# Reading a minibinder interface on a gar C-type lectin domain

An arginine stood out at this site, projecting from a target helix into a cluster of acidic, aromatic and aliphatic binder side chains. The target was a C-type lectin domain-containing protein from Lepisosteus oculatus, and the design was an 86-residue helical minibinder. All structures and binding effects here were computed rather than measured.

Target sequence: TLTPLTLLSFNFSITELSNCTEEECPRRCSWGWKRMGHRCIRFYNVPQTFYRAERACRHAARRGHLISIHSRGQNHIIQAVVAKRNCRRQSIWIGGKRFRGSRRFYWVDGSSWNYSSWGCGALNESCRKQTCIKMNYKYGGRWSQISCRARRPYMCEYPLYKGEEETQEGTEDELEISAGVETKEEAGAM

Starting binder: MSLEEKLAKLAEEFADFLIEQFDNIDEIYKKAKEVGALEMFDVIVDFATSKLTEEEFLEKIKGFSEEAKNYVLSLVKKFLEEKKKR

Predicted starting complex, target first:
Amino acid sequence: TLTPLTLLSFNFSITELSNCTEEECPRRCSWGWKRMGHRCIRFYNVPQTFYRAERACRHAARRGHLISIHSRGQNHIIQAVVAKRNCRRQSIWIGGKRFRGSRRFYWVDGSSWNYSSWGCGALNESCRKQTCIKMNYKYGGRWSQISCRARRPYMCEYPLYKGEEETQEGTEDELEISAGVETKEEAGAM
Amino acid sequence: MSLEEKLAKLAEEFADFLIEQFDNIDEIYKKAKEVGALEMFDVIVDFATSKLTEEEFLEKIKGFSEEAKNYVLSLVKKFLEEKKKR
Repeated sequence: TLTPLTLLSFNFSITELSNCTEEECPRRCSWGWKRMGHRCIRFYNVPQTFYRAERACRHAARRGHLISIHSRGQNHIIQAVVAKRNCRRQSIWIGGKRFRGSRRFYWVDGSSWNYSSWGCGALNESCRKQTCIKMNYKYGGRWSQISCRARRPYMCEYPLYKGEEETQEGTEDELEISAGVETKEEAGAM
Repeated sequence: MSLEEKLAKLAEEFADFLIEQFDNIDEIYKKAKEVGALEMFDVIVDFATSKLTEEEFLEKIKGFSEEAKNYVLSLVKKFLEEKKKR
């Protein structure tokens, strides 16, 4: 009973029961991931095209995706993590995409498009093929669009708990429901 | 030492603070907005990542109130105190 594997039991069995009474104990992220609210995130300093990065995130964790960003606080956390680990000094993939020929954007994880942090002029591009979104390390974590075939390091996420409102992700129809329209005036809102 | 110079010396610690305070980030964000410090987070991270020279950083930080600067300093000081007690 006093083995290293039972260190908590060795300290105090009674306190184990007290520490996890009626409320569920906070869940932990897998080794190598950091918690961000109800999600776990991990930066991969391995340049990949957008879709290879998304596939890598799906393989790295159950329900994994390229990261979605829903507040300025989240954007700052991601910026800080990237700043500490981005020895390549490159912008990174985040999980945002534009529908081709449209001003509508969506997150590949299916979450609502309800926040953006566009850099100056980032929505002025007229190239129909530049639909994938990167975070510009240089301009305070601001976003811009580039070719999905460019190779960038990337940030993955997964939910800390099972999402109860599961939908079939990966279809264009379901992603359009979660999409949002961007305008030039919204790009300067901050 | 001026508040601006103190912030410059602690910029890397501020970036570490952000990474370690994700459980509380929504509350920090609300308070930062209330005291006008929200944009200062961007400036400090840019300096900590070597995107700004010290001269550029000091000039940009002058535009924030002393209340905002003191708020950010208090966050970093509390973080460093808690880190020492680990």

That arginine, Arg72, shared its helix with target His76, Gln79 and Lys84, beside a strand carrying Arg35. Mutations below always refer to the binder, and each variant was compared with the parent sequence, meaning the best design up to that point.

## 1. p.Ser50Gly

At a quick pass, p.Ser50Gly seemed to help predicted binding. Binder Ser50, in the loop after helix 3, had no consistent partner, while glycine just grazed target Lys138. So faint a contact explained little, though glycine's backbone freedom may have let the loop settle more comfortably. The mutation was kept.

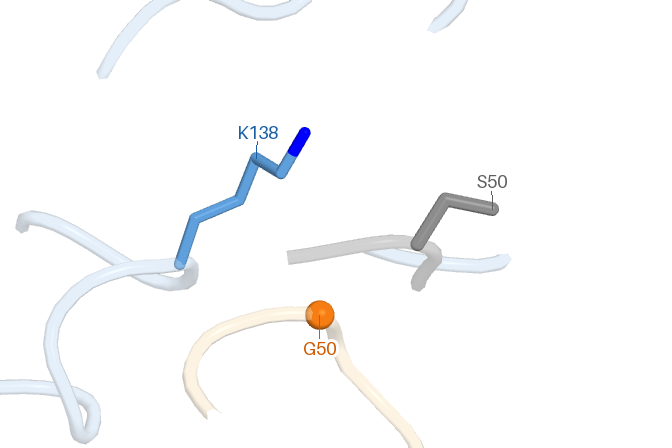
Binder p.Ser50Gly near target Lys138, with the old side chain gray, the new one orange and target residues blue. In every panel, a dashed line is a polar contact in that particular model; the text counts only contacts that most of the models share.

## 2. p.Glu13Asp and p.Phe22Gln

With p.Glu13Asp and p.Phe22Gln, the modelled complex formed far more readily. Neither acid at binder position 13, in helix 1, held a target contact. In the following loop, Phe22 had rested against target Arg35 and made a backbone hydrogen bond with target Gly37; Gln22 retained the Arg35 contact.

A polar amide may have suited that charged neighbour better than a phenyl ring, but neither mutation was tested alone. Both entered the parent sequence.

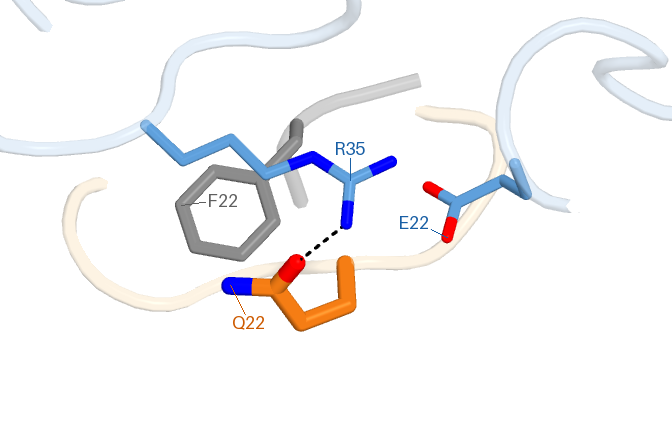
Binder p.Phe22Gln with target Glu22 and Arg35, the old binder superimposed on the new pose.

## 3. p.Thr49Ser

Per the model, p.Thr49Ser probably impaired recognition of the target. Thr49, at the end of binder helix 3, had sat against target Gln79 and Ala83. Serine only brushed those residues and target Tyr137, although binder Asp46 gained a hydrogen bond to Gln79. Threonine's extra methyl group likely supplied useful packing, and Thr49 stayed.

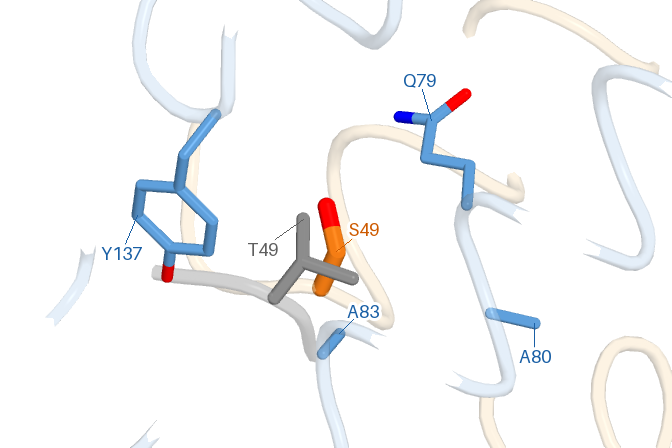
Binder p.Thr49Ser among target Gln79, Ala80, Ala83 and Tyr137.

## 4. p.Asp42Ala and p.Asp46Leu

What p.Asp42Ala with p.Asp46Leu did to predicted binding was reduce it sharply. In binder helix 3, Asp42 had formed a salt bridge with target Arg72 and a hydrogen bond to His76, while binder Asp46 had skimmed target Gln79 and Gly140.

The variant could not be placed reliably on the target. Nonpolar replacements may have matched this polar patch poorly, but the pair alone could not show which mattered. Neither was kept.

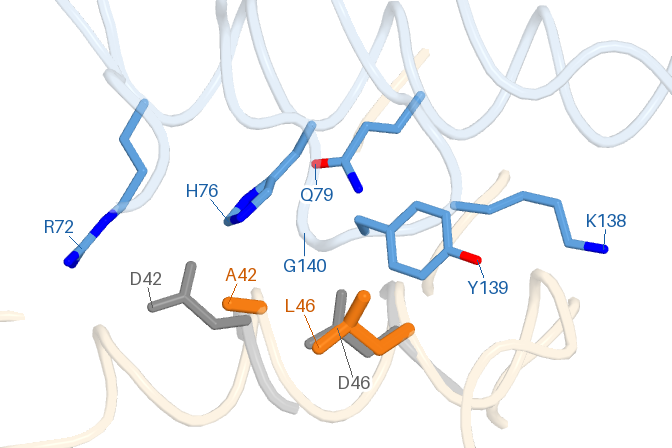
Binder p.Asp42Ala and p.Asp46Leu overlaid on the parent pose, near target Arg72, His76, Gln79 and Gly140.

## 5. p.Asp16Tyr

The calculations indicated that p.Asp16Tyr strongly disfavored complex formation. Asp16, in binder helix 1, had made a salt bridge with target Lys84. Tyrosine still lay against that lysine and hydrogen-bonded to it, but carried no negative charge. The charge pairing was apparently worth more than the added surface, and Asp16 remained.

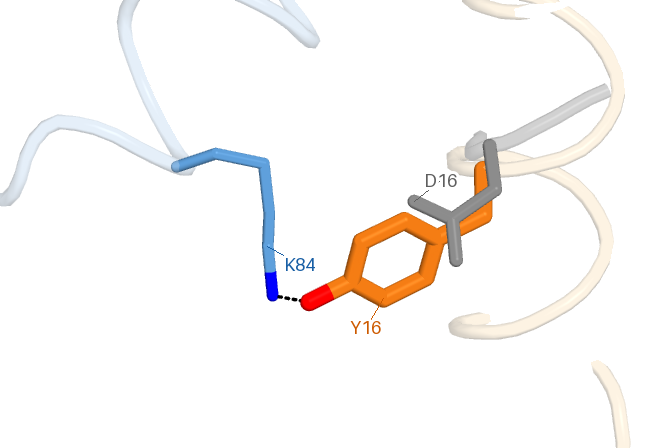
Binder p.Asp16Tyr beside target Lys84.

## 6. p.Ile25Asn

So here was the deal with p.Ile25Asn: it was predicted to bind far worse. Ile25, early in binder helix 2, had made only light contact with target Ile77, yet the asparagine variant had no dependable binding mode. Isoleucine may have sheltered a nonpolar spot or steadied its own helix, jobs that a small polar side chain does poorly. The mutation was dropped.

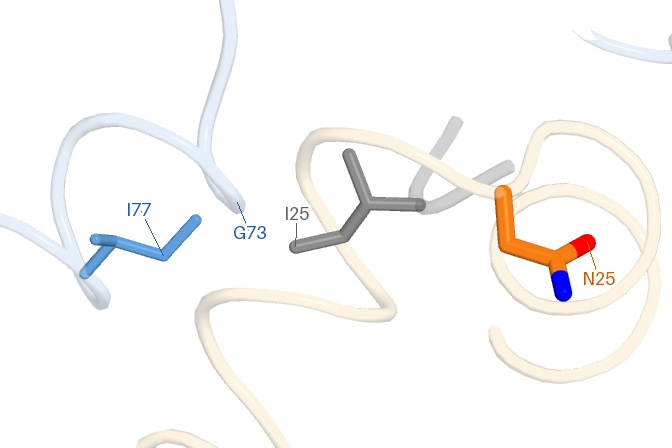
Binder p.Ile25Asn overlaid on the parent pose, with target Gly73 and Ile77.

## 7. p.Gln22Phe and p.Ile25Ser

At first look, p.Gln22Phe with p.Ile25Ser seemed to hurt predicted binding badly. Binder Gln22 had leaned on target Arg35, and binder Ile25 had grazed target Ile77; the variant's placement was too uncertain to assign contacts.

Earlier designs had docked with Phe22, so suspicion fell on putting another polar residue at position 25, though this pair did not isolate it. Both mutations were discarded.

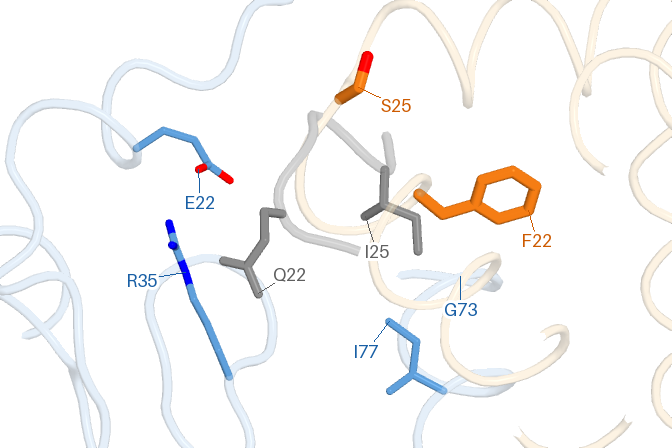
Binder p.Gln22Phe and p.Ile25Ser overlaid on the parent pose, with target Glu22, Arg35, Gly73 and Ile77.

## 8. p.Glu27Leu and p.Tyr29Thr

After p.Glu27Leu and p.Tyr29Thr, the modelled complex formed much less readily. Both sat in binder helix 2. Glu27 had no lasting target contact, whereas Tyr29 had covered target Arg72, Gly73 and His76 and hydrogen-bonded to the histidine.

No convincing complex emerged. Threonine was probably too short to span that surface, although a contribution from Leu27 could not be excluded. The parent sequence stood.

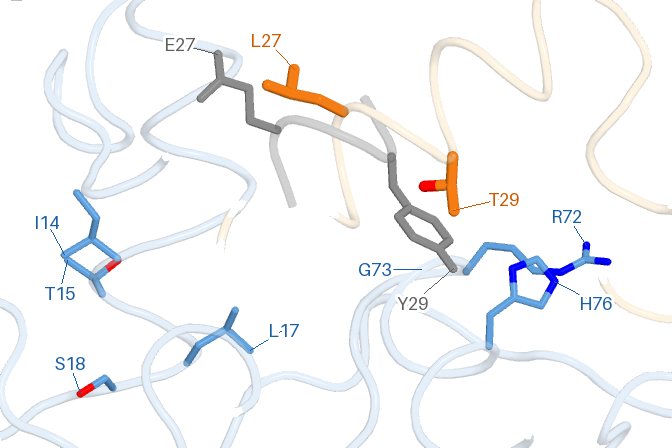
Binder p.Tyr29Thr and p.Glu27Leu, with target residues including Arg72, Gly73 and His76.

## 9. p.Tyr29Thr and p.Val45Trp

According to the model, p.Tyr29Thr with p.Val45Trp probably impaired recognition severely. Besides removing the tyrosine ring, this variant enlarged Val45 in binder helix 3, which had nestled against target His76 and Gln79. Its position on the target was unresolved. Tryptophan could have crowded the target helix, but Thr29 obscured its separate effect. Neither was carried forward.

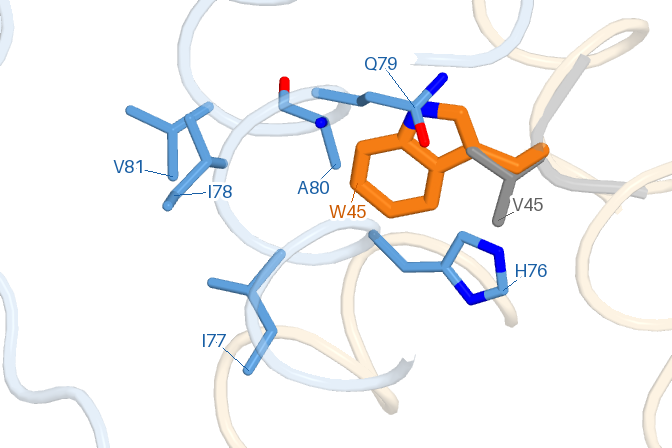
Binder p.Val45Trp overlaid on the parent pose, beside target His76 through Val81.

## 10. p.Tyr29Leu and p.Asp42Trp

Relative to the parent sequence, p.Tyr29Leu with p.Asp42Trp greatly reduced computed binding. Both original binder residues had engaged target Arg72 and His76, and the variant found no trustworthy orientation. Leucine lacked tyrosine's hydroxyl, while tryptophan put a large neutral ring in place of a small acid. Either could have disrupted the patch, and both were rejected.

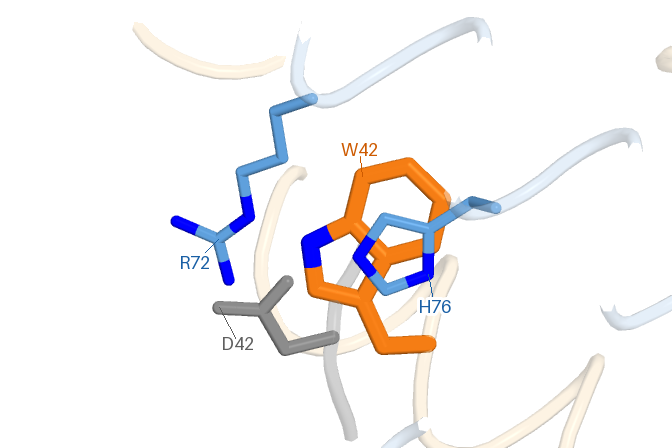
Binder p.Asp42Trp with target Arg72 and His76.

## 11. p.Asp26Tyr

In the calculations, p.Asp26Tyr heavily disfavored complex formation. Binder Asp26 had no persistent target partner, and the variant could not be docked with confidence, so contacts did not explain the result. Aspartate often stabilizes the beginning of a helix, and it may have done so for binder helix 2. It was retained.

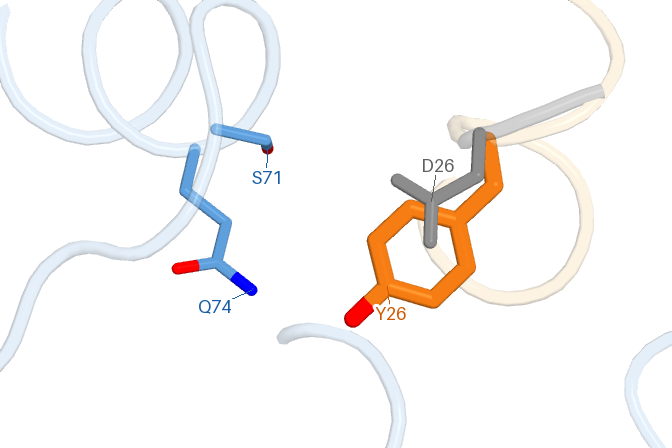
Binder p.Asp26Tyr overlaid on the parent pose, near target Ser71 and Gln74.

## 12. p.Ala15Phe and p.Val35Ser

The story with p.Ala15Phe and p.Val35Ser was much weaker predicted binding. Ala15, in binder helix 1, had just reached target Ala80, while Val35, in binder helix 2, had no regular target contact. The variant's binding geometry was uncertain. Phenylalanine might have overfilled a narrow gap, or serine might have loosened the binder's own packing. Neither was adopted.

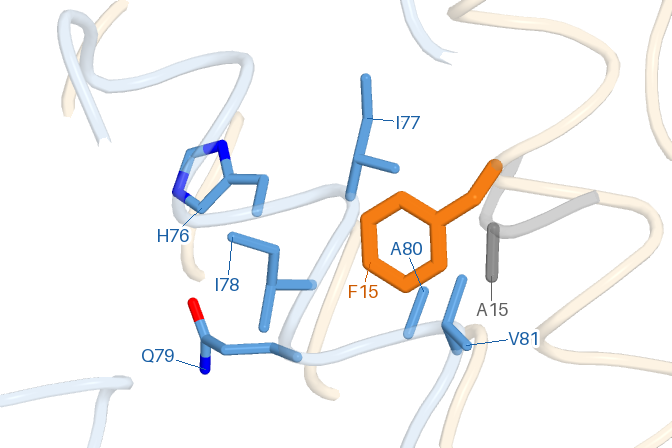
Binder p.Ala15Phe overlaid on the parent pose, beside target His76 through Val81.

## 13. p.Lys51Asn

On a quick read, p.Lys51Asn seemed to help modelled binding. In the loop after binder helix 3, Lys51 had rested on target Tyr139; asparagine lay against target Lys138 instead. Removing a positive charge near that lysine plausibly eased repulsion. Asn51 joined the parent sequence.

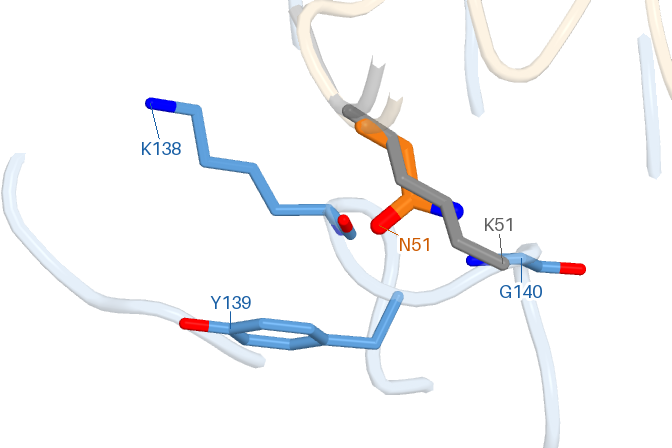
Binder p.Lys51Asn with target Lys138, Tyr139 and Gly140.

## 14. p.Leu38Tyr

Upon p.Leu38Tyr, the predicted complex formed less readily. Leu38, in binder helix 3, had pressed against target Arg72. Tyrosine preserved that contact and added a hydrogen bond, but binder Gln22 lost its contact with target Met36 and its hydrogen bonds to the backbone of target Arg35 and Gly37.

The larger ring may have fitted awkwardly, though the distant changes were not necessarily the cause of the decline. Tyrosine was not kept.

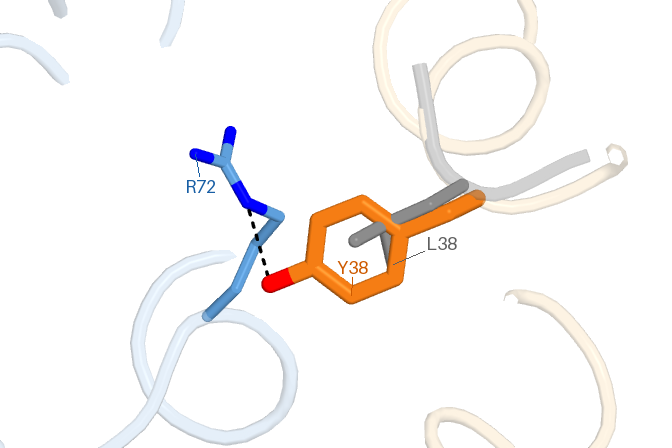
Binder p.Leu38Tyr beside target Arg72.

## 15. p.Asp42Gly

Going by the model, p.Asp42Gly probably left recognition intact. Glycine gave up the salt bridge to target Arg72 and the hydrogen bond to His76, which it now only brushed. However, binder Glu39 picked up a salt bridge with Arg72, and binder Ile25 met target Gly73. Binder Gln22 lost the same contacts as in variant 14 but gained a backbone-to-backbone hydrogen bond with target Gly37.

A neighbouring acid seemed able to cover for Asp42, suggesting that losing its charge did not by itself explain variants 4 and 10. With no clear gain, the parent sequence kept Asp42.

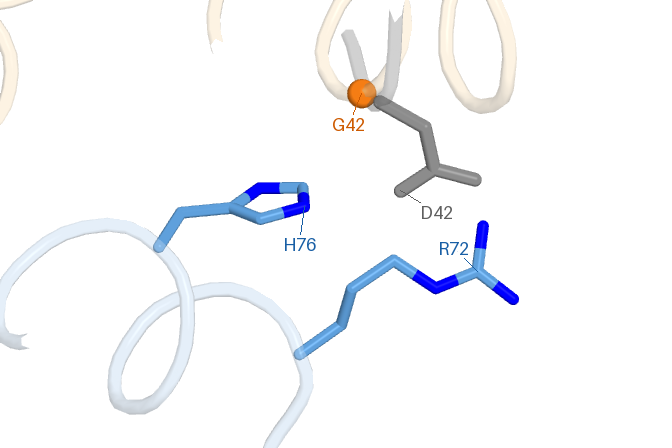
Binder p.Asp42Gly with target Arg72 and His76.

## 16. p.Leu38Glu and p.Phe41Ile

What p.Leu38Glu with p.Phe41Ile did to expected binding was improve it. In binder helix 3, Glu38 maintained leucine's packing against target Arg72 and added a salt bridge. Ile41 sat against target His76, which Phe41 had scarcely reached. Binder Gln22 and Ile25 rearranged their contacts as in variant 15.

Charge complementarity and a closer fit at the histidine could both have contributed. The mutations were carried forward together.

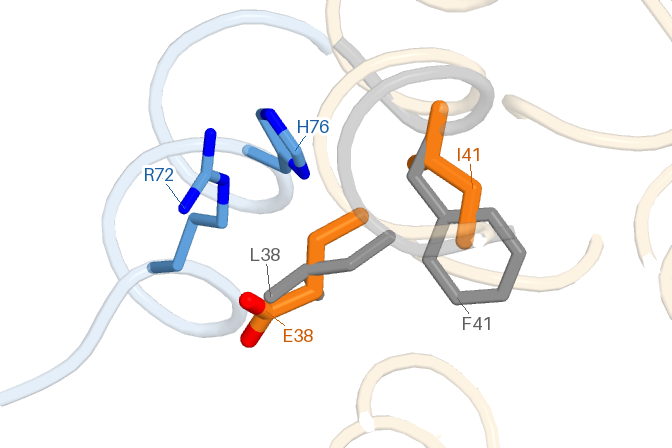
Binder p.Leu38Glu and p.Phe41Ile with target Arg72 and His76.

## 17. p.Glu38Asp

The calculations indicated that p.Glu38Asp greatly disfavored the complex. Binder Glu38 had offered target Arg72 both packing and a salt bridge, whereas the aspartate variant yielded no credible arrangement. Aspartate has the same charge but is a methylene shorter and less comfortable within helices. It may have offered neither glutamate's reach nor leucine's nonpolar surface. Glu38 stayed.

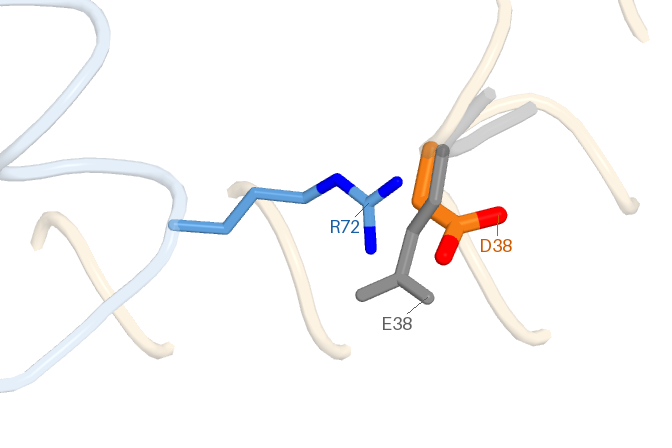
Binder p.Glu38Asp overlaid on the parent pose, beside target Arg72.

## 18. p.Tyr29Gln

Here was the deal with p.Tyr29Gln: it bound far worse in the predictions. Binder Tyr29 had spanned target Arg72, Gly73 and His76, hydrogen-bonding to the last, while glutamine held only Gly73. Binder Gln22 regained contact with target Met36 and a hydrogen bond to the Arg35 backbone, evidently too little to compensate. This single mutation supported a need for tyrosine's broad ring and hydroxyl, and Tyr29 was retained.

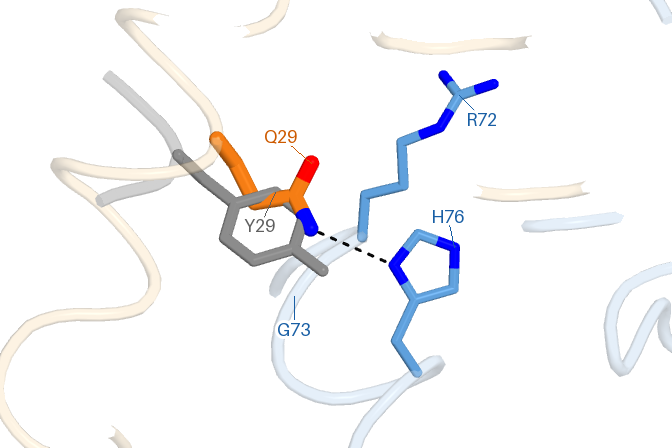
Binder p.Tyr29Gln with target Arg72, Gly73 and His76.

## What the predictions favored

Variant 16 was the best overall, ranking far above the start with a confidently predicted interface. It carried p.Glu13Asp, p.Phe22Gln, p.Leu38Glu, p.Phe41Ile, p.Ser50Gly and p.Lys51Asn.

Final binder: MSLEEKLAKLAEDFADFLIEQQDNIDEIYKKAKEVGAEEMIDVIVDFATGNLTEEEFLEKIKGFSEEAKNYVLSLVKKFLEEKKKR

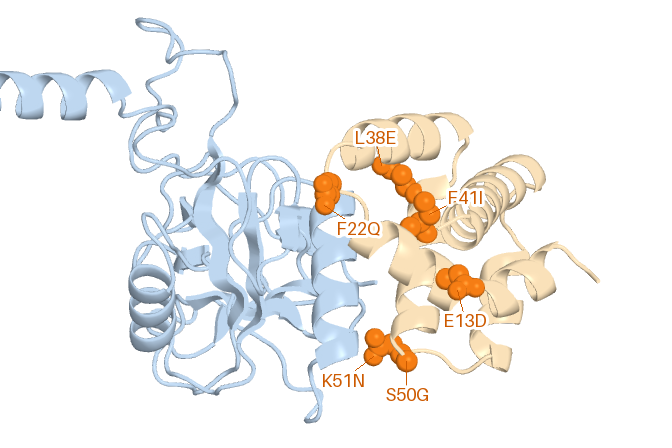
The whole final complex, target pale blue and binder pale orange, with side chains that differ from the start as orange spheres.

The predictions favored acids facing the target's basic residues: binder Asp16 at Lys84, and binder Glu38 and the more replaceable Asp42 at Arg72. Along the target helix, they favored close packing from binder Ile25, Tyr29 and Thr49, accompanied by the compact aliphatic Ile41 and Val45. Binder Ile19, against target Lys34, Ala80, Val81 and Lys84, and binder Asp23, paired with target Arg35, also belonged to the interface but were never varied.

The preferred binder loops used small or neutral polar residues. In the final model, binder Gln22 hydrogen-bonded with target Arg35 and Gly37, the binder's Gly50 backbone with target Arg89, and binder Asn51 with the backbone of target Tyr137.

On the binder, the predictions argued against making position 25 polar, replacing Tyr29, shortening Glu38 to aspartate or trimming Thr49 to serine. They also disfavored tyrosine at 16, 26 and 38, while large aromatics at 15, 42 and 45 were suspect only from paired mutations. Overall, they favored a snug nonpolar center around Tyr29, edged with acids that could reach their partners.